Editing a minibinder against a Bacillaceae HTH-type transcription regulator

The surface we are looking at is mostly helical. It runs from a greasy stretch of leucine, methionine and phenylalanine to a loop flanked by acidic side chains, and takes in a helix near the far end of the chain. It belongs to our target, an HTH-type transcription regulator from Bacillaceae, and a 66-residue minibinder covers it with two helices.

The target sequence: MKNTLLEAMDVFKDVFFYGHQIIEEELTHEFRDLSPEQLAVLIIIDLTGPLTSKEIAEYQRTHKSAVSNRLKKLQQKNLIQFKESDKDSRLKYVHFSEEGKAKMKAYQEEVHTYFTALFSDFEAQEVAQFYQLMNKIRERLRQYTSVKISEHKRSLEK

The starting binder: SERLKRMYTLYQMRQVLALLIADLDELTEEAERDGDPDSARAYREKAEEFTREYEADKAEYDRLAA

Predicted complex (target, then binder):
């Protein structure tokens, strides 16, 4: 039972690796000129909603100057815009631009379409079981605080 | 470009490895509290394996980014 869990972790790592290679080699046309860290900013904003540059630096576990450079590049490409907070005009939140929203949506639809087709021969019950297991995994990982996960990342990157 | 494609792969792999290492460290602590040293050793050894992969991927990423 313990060996099965460790083997499942190895398989998950491999599936993630090959799946991401497919995305990079076959799909990601709208964002191919972005660095991985720049694309990660867009993904974070898509998941959480608008963030300040400080909050993005906390998510990326890096210096604010590096985030500022990434945001400058994204703004130059018309993928993000800065908007003042309604509550405090000194706080600037990073939002998608209209072009950035459209491109992120197109990227996500392309990924969804490709992988849906790739696994179209799986039985409906297999897909349902996979979905339920993936939700259990997501809930387990969400239980780790951002602090705990970030501490491990910071230690490894040091 | 091929350099950026490789960098994307290495970056994403490091994110997954970090999550798996964090989960294995928690499992190690649980096994130690439960008095199950064989499980704790197995989890720790896997975490060390993933950590070596993480560090190798980071080193290659940094070389490509230079």
């Amino acid at each position: 039972m313990k060996n099965t869990l460790l083997e499942a972790m190895d398989v998950f790592k491999d599936v993630f690796f090959y799946g991401h290679q497919i995305i990079e080699e076959e799909l990601t046309h709208e964002f191919r000129d972005l660095s991985p860290e720049q694309l990660a900013v867009l993904i974070i904003i898509d998941l959480t909603g608008p963030l300040t540059s400080k909050e993005i630096a906390e998510y990326q576990r890096t210096h604010k100057s590096a985030v500022s450079n990434r945001l400058k590049k994204l703004q130059q490409k018309n993928l993000i815009q800065f908007k003042e907070s309604d509550k405090d005009s000194r706080l600037k939140y990073v939002h998608f631009s209209e072009e950035g929203k459209a491109k992120m949506k197109a990227y996500q639809e392309e990924v969804h379409t490709y992988f849906t087709a790739l696994f179209s021969d799986f039985e409906a019950q297999e897909v349902a079981q996979f979905y339920q297991l993936m939700n259990k995994i997501r809930e387990r990982l969400r239980q780790y605080t951002s602090v705990k996960i970030s501490e491990h990342k910071r230690s490894l990157e040091k | 470009s091929e350099r950026l494609k490789r960098m994307y792969t290495l970056y994403q792999m490091r994110q997954v490895l970090a999550l798996l290492i964090a989960d294995l460290d928690e499992l190690t602590e649980e096994a130690e509290r439960d008095g199950d040293p064989d499980s704790a050793r197995a989890y720790r050894e896997k975490a060390e394996e993933f950590t070596r992969e993480y560090e190798a991927d980071k080193a290659e990423y940094d070389r490509l980014a230079a």

Every structure and every effect on binding here is computed, and none is measured. We compare each variant with the parent, the best design so far, and edits carry forward only when a variant becomes the new parent.

1. We begin in the binder's second helix with Tyr43 to Ser. The tyrosine lies against target Lys2 and Leu6. This variant scores below the parent. Serine only grazes Leu6, and a few contacts elsewhere disappear, so the ring probably provides useful coverage.

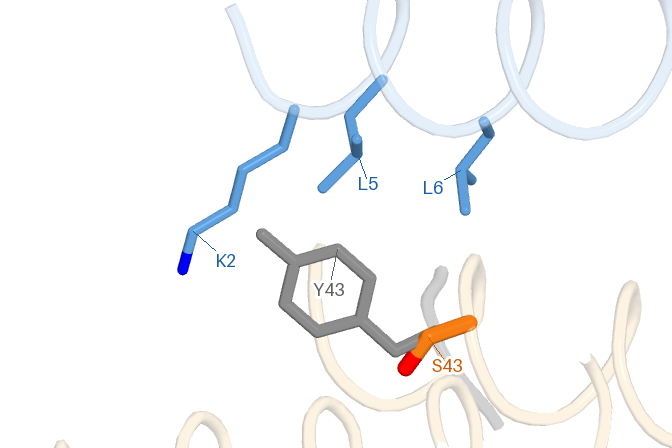
Tyr43 to Ser, with the old side chain in gray, the new one in orange, and target Lys2, Leu5 and Leu6 in blue. Here and below, any dashes link polar atoms that lie close in one sampled model; the text goes by what most predictions agree on, which may be fewer bonds.

2. Leu27 to Trp enlarges a first-helix residue that just brushes target Leu5 and Met9. The edit is predicted to be severely damaging. No reliable binding arrangement emerges, so we can only guess that the indole lacks room.

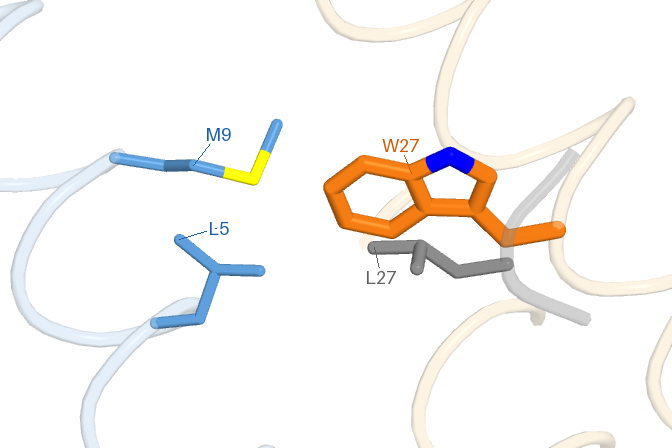
Leu27 to Trp, beside target Leu5 and Met9.

3. One turn back, Leu24 to Tyr replaces a side chain resting on target Met9. The calculation strongly disfavors it and cannot place the binder with confidence. A larger ring with a polar tip may fit this greasy spot poorly.

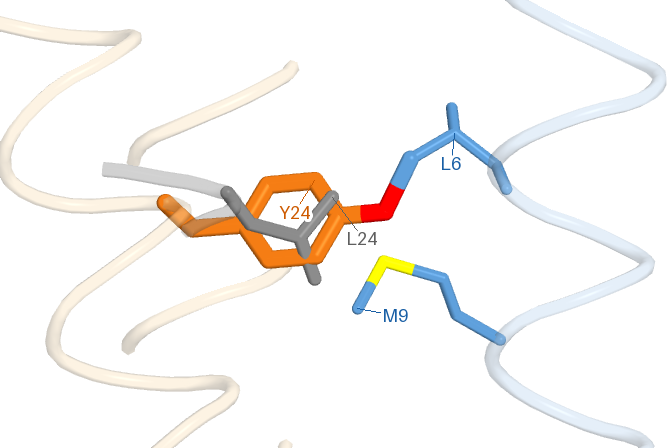
Leu24 to Tyr, beside target Leu6 and Met9.

4. Now take Lys46 to Met, in the second helix. The lysine leans on target Leu6 and forms a salt bridge with Asp10. The variant scores far below the parent, with no dependable model of the complex. Methionine offers similar length without charge, which suggests that the salt bridge matters.

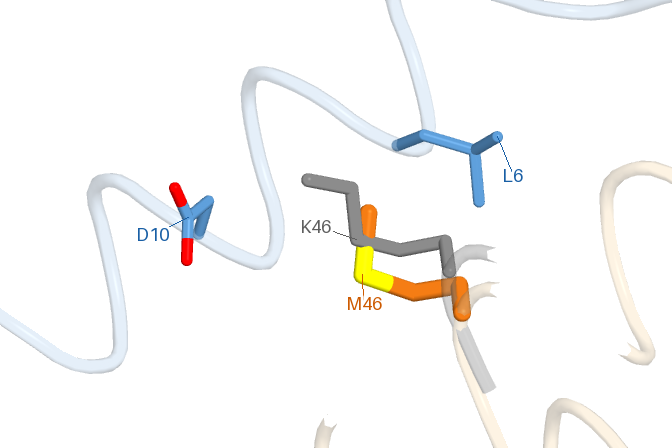
Lys46 to Met, with target Leu6 and Asp10.

5. Thr9 to Arg, Phe50 to Ile and Glu53 to Asn come together. On the target, the threonine meets Phe17, the phenylalanine covers Met9 and Lys13, and the glutamate pairs with Lys13. The set is strongly disfavored. The binder's placement becomes uncertain; losing a ring and a charge pair could contribute, but we cannot separate the edits.

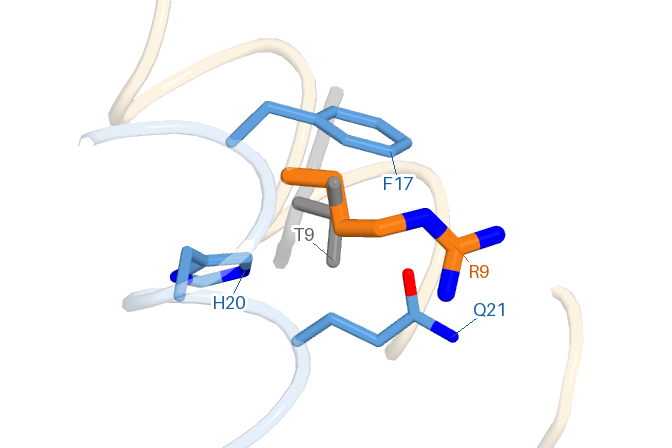
Thr9 to Arg, near target Phe17, His20 and Gln21.

6. Next are Met13 to Ile, Ala22 to Tyr and Glu53 to Trp. The methionine touches target Lys13 and Phe17, the alanine sits against His152, and the glutamate bridges to Lys13. This is predicted to be very damaging, and it leaves no trustworthy complex to inspect. Added bulk or the missing charge might be responsible.

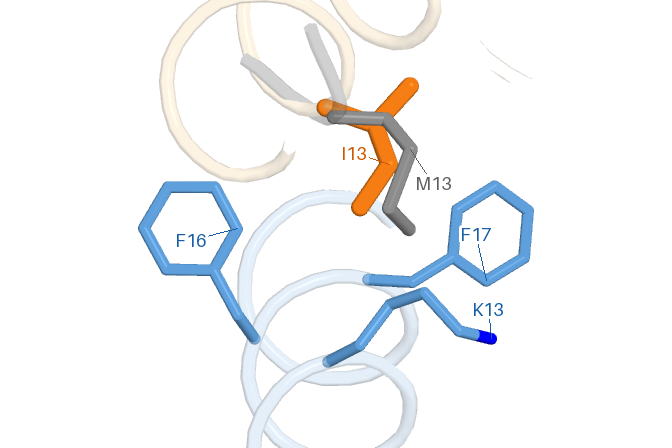
Met13 to Ile, near target Lys13, Phe16 and Phe17.

7. Ser39 to Thr and Tyr61 to Arg alter opposite ends of the second helix. The serine hardly reaches target Lys2, while the tyrosine lies on Pro36 and Glu37 and hydrogen-bonds to the latter. The pair scores far below the parent. With the binder's position unresolved, the lost ring is only a suspect.

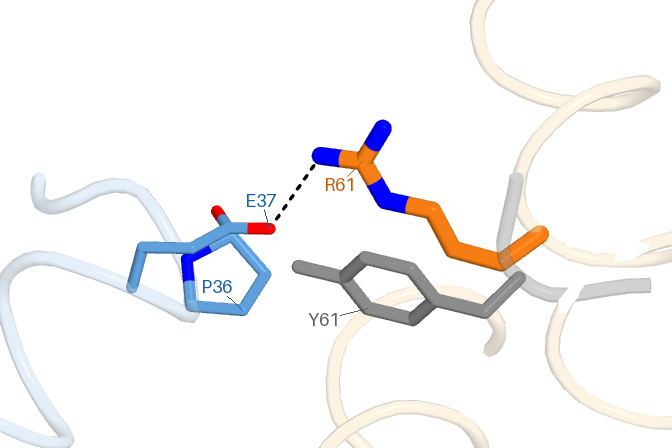
Tyr61 to Arg, with target Pro36 and Glu37.

8. Tyr8 to Gln takes us to the early part of the first helix. The tyrosine contacts target Glu24, Ser35, Pro36 and Leu39, and hydrogen-bonds to the loop backbone at Phe31 and Leu34. The edit is predicted to be advantageous, and this variant becomes the parent. Glutamine keeps Glu24, Pro36 and the bond to Leu34, while binder Asp23 gains a salt bridge to target Arg140. Perhaps the loop accommodates a flexible polar side chain more easily than a ring.

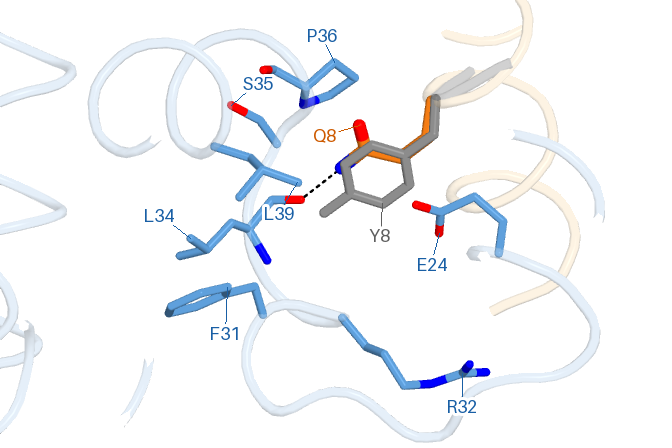
Tyr8 to Gln, among target Glu24, Phe31, Leu34, Ser35, Pro36 and Leu39.

9. Gln8 to Arg is paired with Asp23 to Val. The glutamine holds the loop as we just saw, and the aspartate bonds to target Arg140 and Tyr144. The variant scores above the parent and replaces it. Arginine forms a salt bridge with target Glu24 and hydrogen-bonds to the backbone of Arg32 and Leu34, while valine settles on target Met9. Either could help: arginine suits an acid beside backbone carbonyls, and valine suits a nonpolar neighbor.

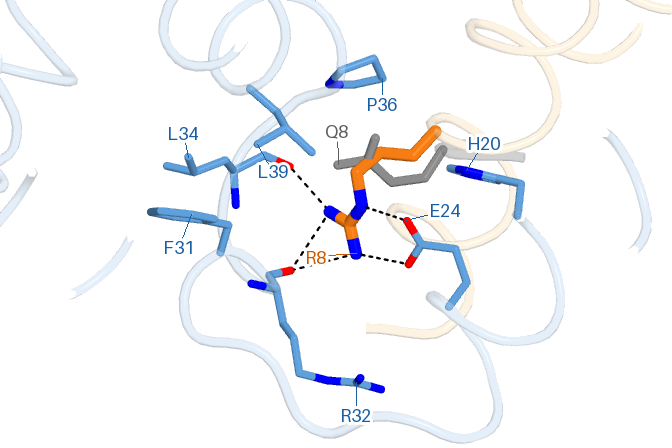
Gln8 to Arg, among target Glu24, Arg32, Leu34 and Pro36.

10. Consider Arg8 to Leu, Phe50 to His and Glu53 to Ile. The arginine engages target Glu24 and the loop, the phenylalanine covers Met9 and Lys13, and the glutamate pairs with Lys13. The calculation heavily disfavors the combination and finds no convincing placement. Removing two salt bridges while making a greasy contact more polar may be too much.

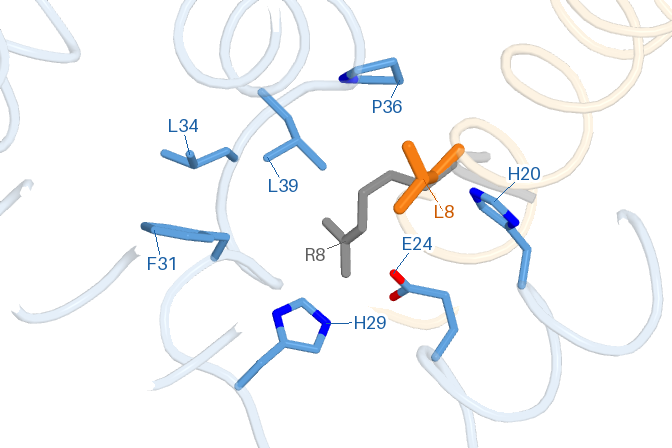
Arg8 to Leu, near target His20, Glu24, Leu34 and Pro36.

11. Here we have Gln12 to Leu, Leu17 to Lys and Asp38 to Glu. The glutamine touches target Phe16 and His20, the leucine touches Lys13, and the aspartate has no lasting partner. This variant is favored, and all three edits enter the parent. Binder Leu12 keeps His20, Lys17 keeps Lys13, and Glu38 stays free of the target. Binder Ile21 and Asp25 pick up target His152, but the contacts do not clearly explain the gain.

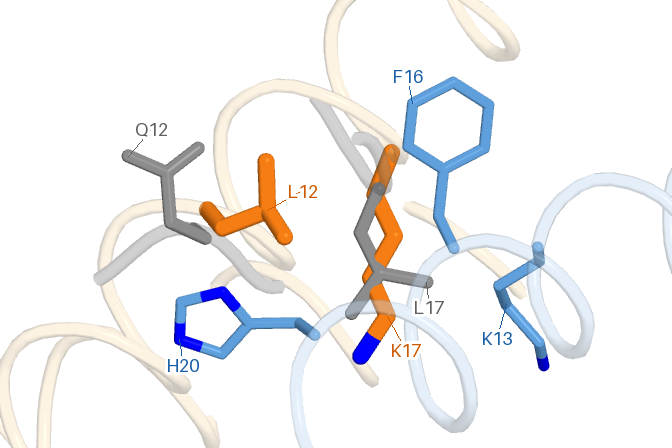
Gln12 to Leu and Leu17 to Lys, with target Lys13, Phe16 and His20.

12. Met7 to Leu and Arg8 to Leu change neighbors that both touch target Pro36, with the arginine also bonding to Glu24 and the loop. The pair is predicted to be damaging. Leu7 retains Pro36, and Leu8 lies against target His20, Pro36 and Leu39. That packing probably fails to replace arginine's polar bonds.

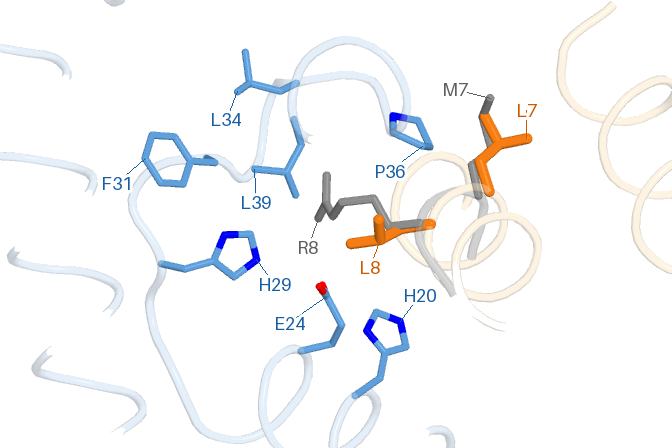
Arg8 to Leu and Met7 to Leu, near target His20, Glu24, Pro36 and Leu39.

13. What about Gln15 to Met with Leu24 to Ser? The glutamine skims target Lys153, and the leucine rests on Met9. The edits are predicted to be tolerated, with no real gain, so the parent stays. Met15 finds no steady partner and Ser24 scarcely reaches Met9, though new contacts from binder Leu20 and Leu27 may compensate.

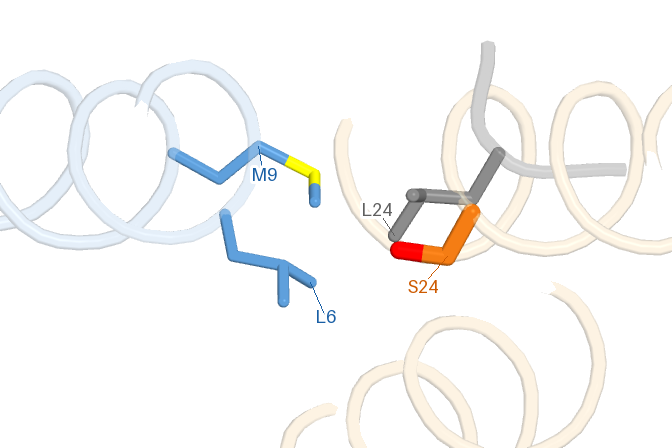
Leu24 to Ser, beside target Leu6 and Met9.

14. Arg8 to Trp, Ala18 to Tyr and Glu26 to Trp put rings along the first helix. The arginine bonds to target Glu24 and the loop, the alanine grazes His152 and Leu156, and the glutamate lies on Tyr144 and pairs with Lys148. The variant scores below the parent. Trp8 meets target His20, Pro36 and Leu39, Tyr18 meets Leu156, and Trp26 keeps Tyr144. The lost salt bridges plausibly outweigh this packing.

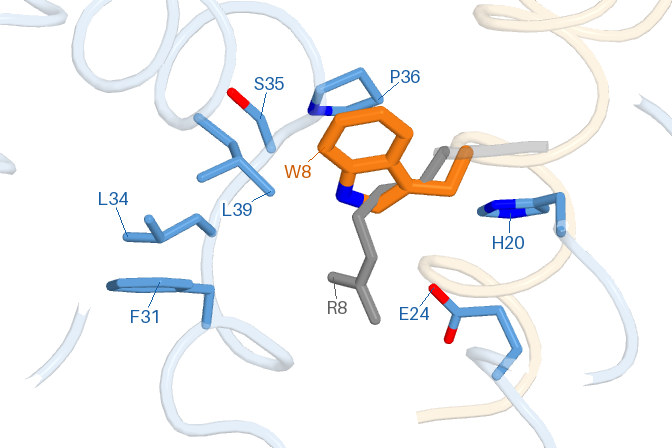
Arg8 to Trp, among target His20, Glu24, Pro36 and Leu39.

15. Leu4 to Tyr comes with Ser39 to Gln. The leucine sits on target Asp33 and Leu34, and the serine now contacts Lys2. The variant scores level with the parent and is not kept. Those contacts persist and tyrosine adds target Ser35, suggesting that these edge positions have some freedom.

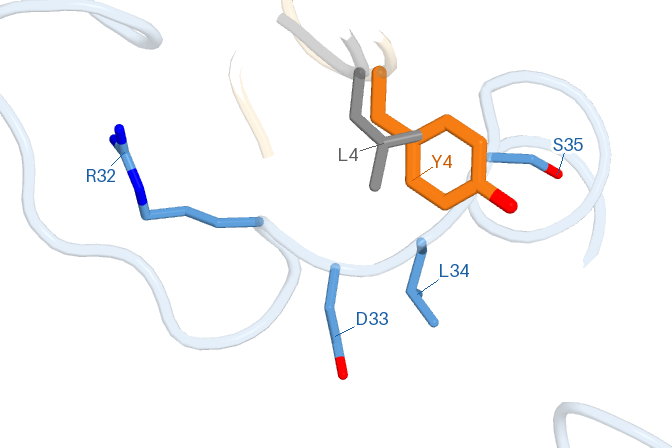
Leu4 to Tyr, along target Arg32, Asp33, Leu34 and Ser35.

16. We turn to Lys5 to Arg with Arg8 to Tyr. The lysine touches target Glu24 and pairs with Glu25, while Arg8 bonds to Glu24 and the loop. The calculation disfavors this variant. Arg5 keeps only the Glu24 contact, and Tyr8 lies against target His20, Pro36 and Leu39. Each position loses a salt bridge, so either could be responsible.

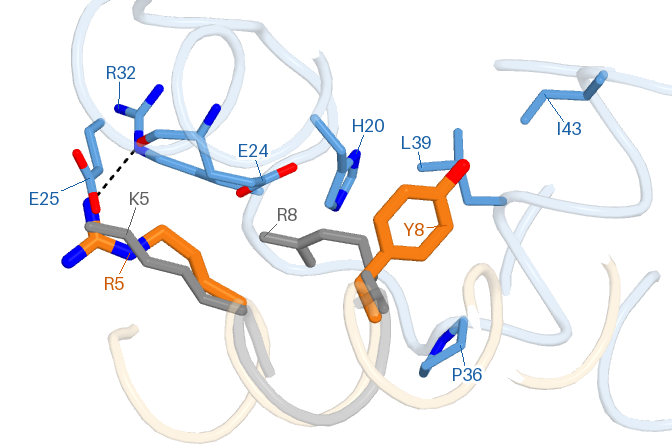
Arg8 to Tyr and Lys5 to Arg, near target His20, Glu24, Glu25, Pro36 and Leu39.

17. Arg8 to Leu now joins Leu12 to Ile and Tyr61 to Val. On the target, the arginine holds Glu24 and the loop, the leucine touches His20, and the tyrosine covers Pro36 and Glu37. The result scores far below the parent. Leu8 packs without polar bonds, Ile12 keeps His20, and Val61 has no steady contact. Weakening two holds around target Pro36 may explain the size of the drop.

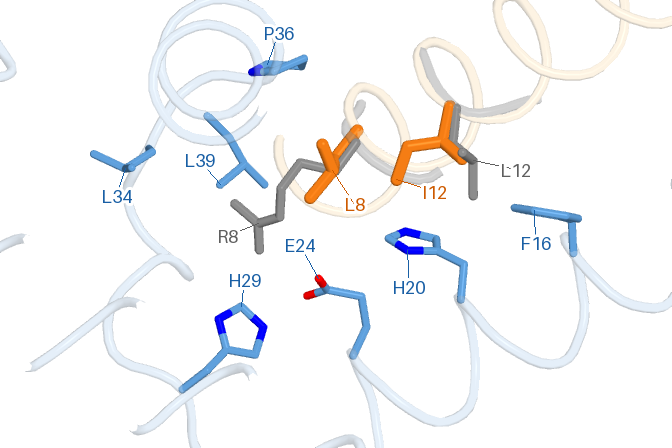
Arg8 to Leu and Leu12 to Ile, with target Phe16, His20, Glu24, Pro36 and Leu39.

18. Leu19 to Val and Asp25 to Leu face the target's far helix, where the leucine touches Leu141 and the aspartate hydrogen-bonds to His152. The pair is predicted to be tolerated, leaving the parent in place. Val19 shifts to target Ile149 and Leu25 rests on His152, apparently an even trade.

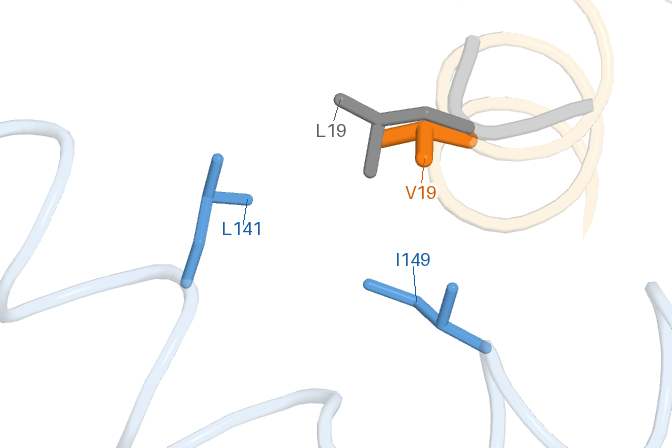
Leu19 to Val, with target Leu141 and Ile149.

19. Lys5 to Arg is tried alone, replacing the residue that touches target Glu24 and pairs with Glu25. It scores about the same as the parent, which we keep. Arginine retains Glu24 but loses the salt bridge, so that bridge seems dispensable. This points to Arg8 to Tyr as the likely cost in variant 16.

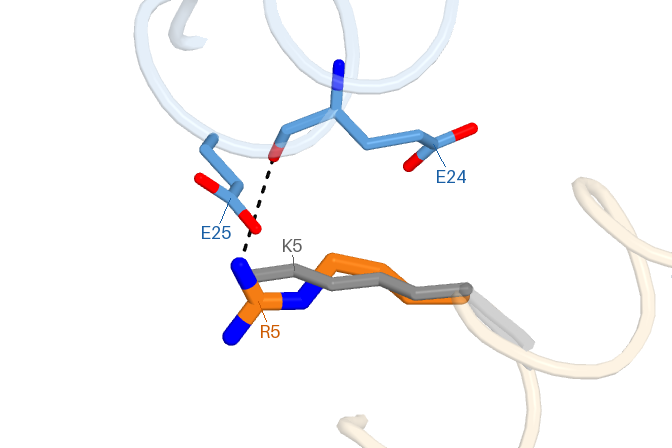
Lys5 to Arg, beside target Glu24 and Glu25.

The best design overall is variant 11, which differs from the start by Tyr8 to Arg, Gln12 to Leu, Leu17 to Lys, Asp23 to Val and Asp38 to Glu. It scores far above the starting binder, and its interface is predicted with confidence.

Its sequence: SERLKRMRTLYLMRQVKALLIAVLDELTEEAERDGDPESARAYREKAEEFTREYEADKAEYDRLAA

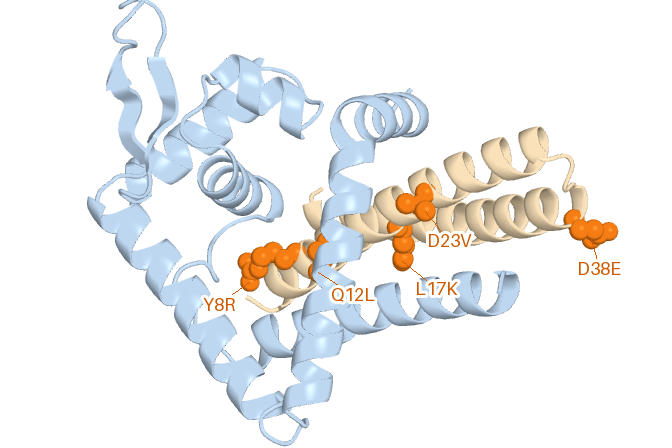
The final complex, with the target in pale blue, the binder in pale orange, and side chains that differ from the start as orange spheres.

So what does this target want? At the loop, the predictions favor a flexible hydrogen-bond donor at binder position 8, with arginine reaching both target Glu24 and the backbone of Arg32 and Leu34. Every variant that swaps this arginine for leucine or a ring scores lower, though each carries other edits. Nearby, binder Tyr61 appears worth keeping against target Pro36 and Glu37.

Along the greasy stretch, the favored design surrounds target Met9 with nonpolar binder residues Leu20, Val23, Leu24 and Phe50. Single edits support a large side chain at binder position 43, over target Leu6, and a positive charge at 46, opposite target Asp10. Binder Phe50 and Glu53, against target Lys13, also look valuable, although that evidence comes from combined edits.

The predictions leave some latitude at binder positions 4, 5, 15, 19, 25 and 39. They argue against bulky rings at 24 and 27, and against trading the charged side chains at 8, 46 and 53 for hydrophobic ones.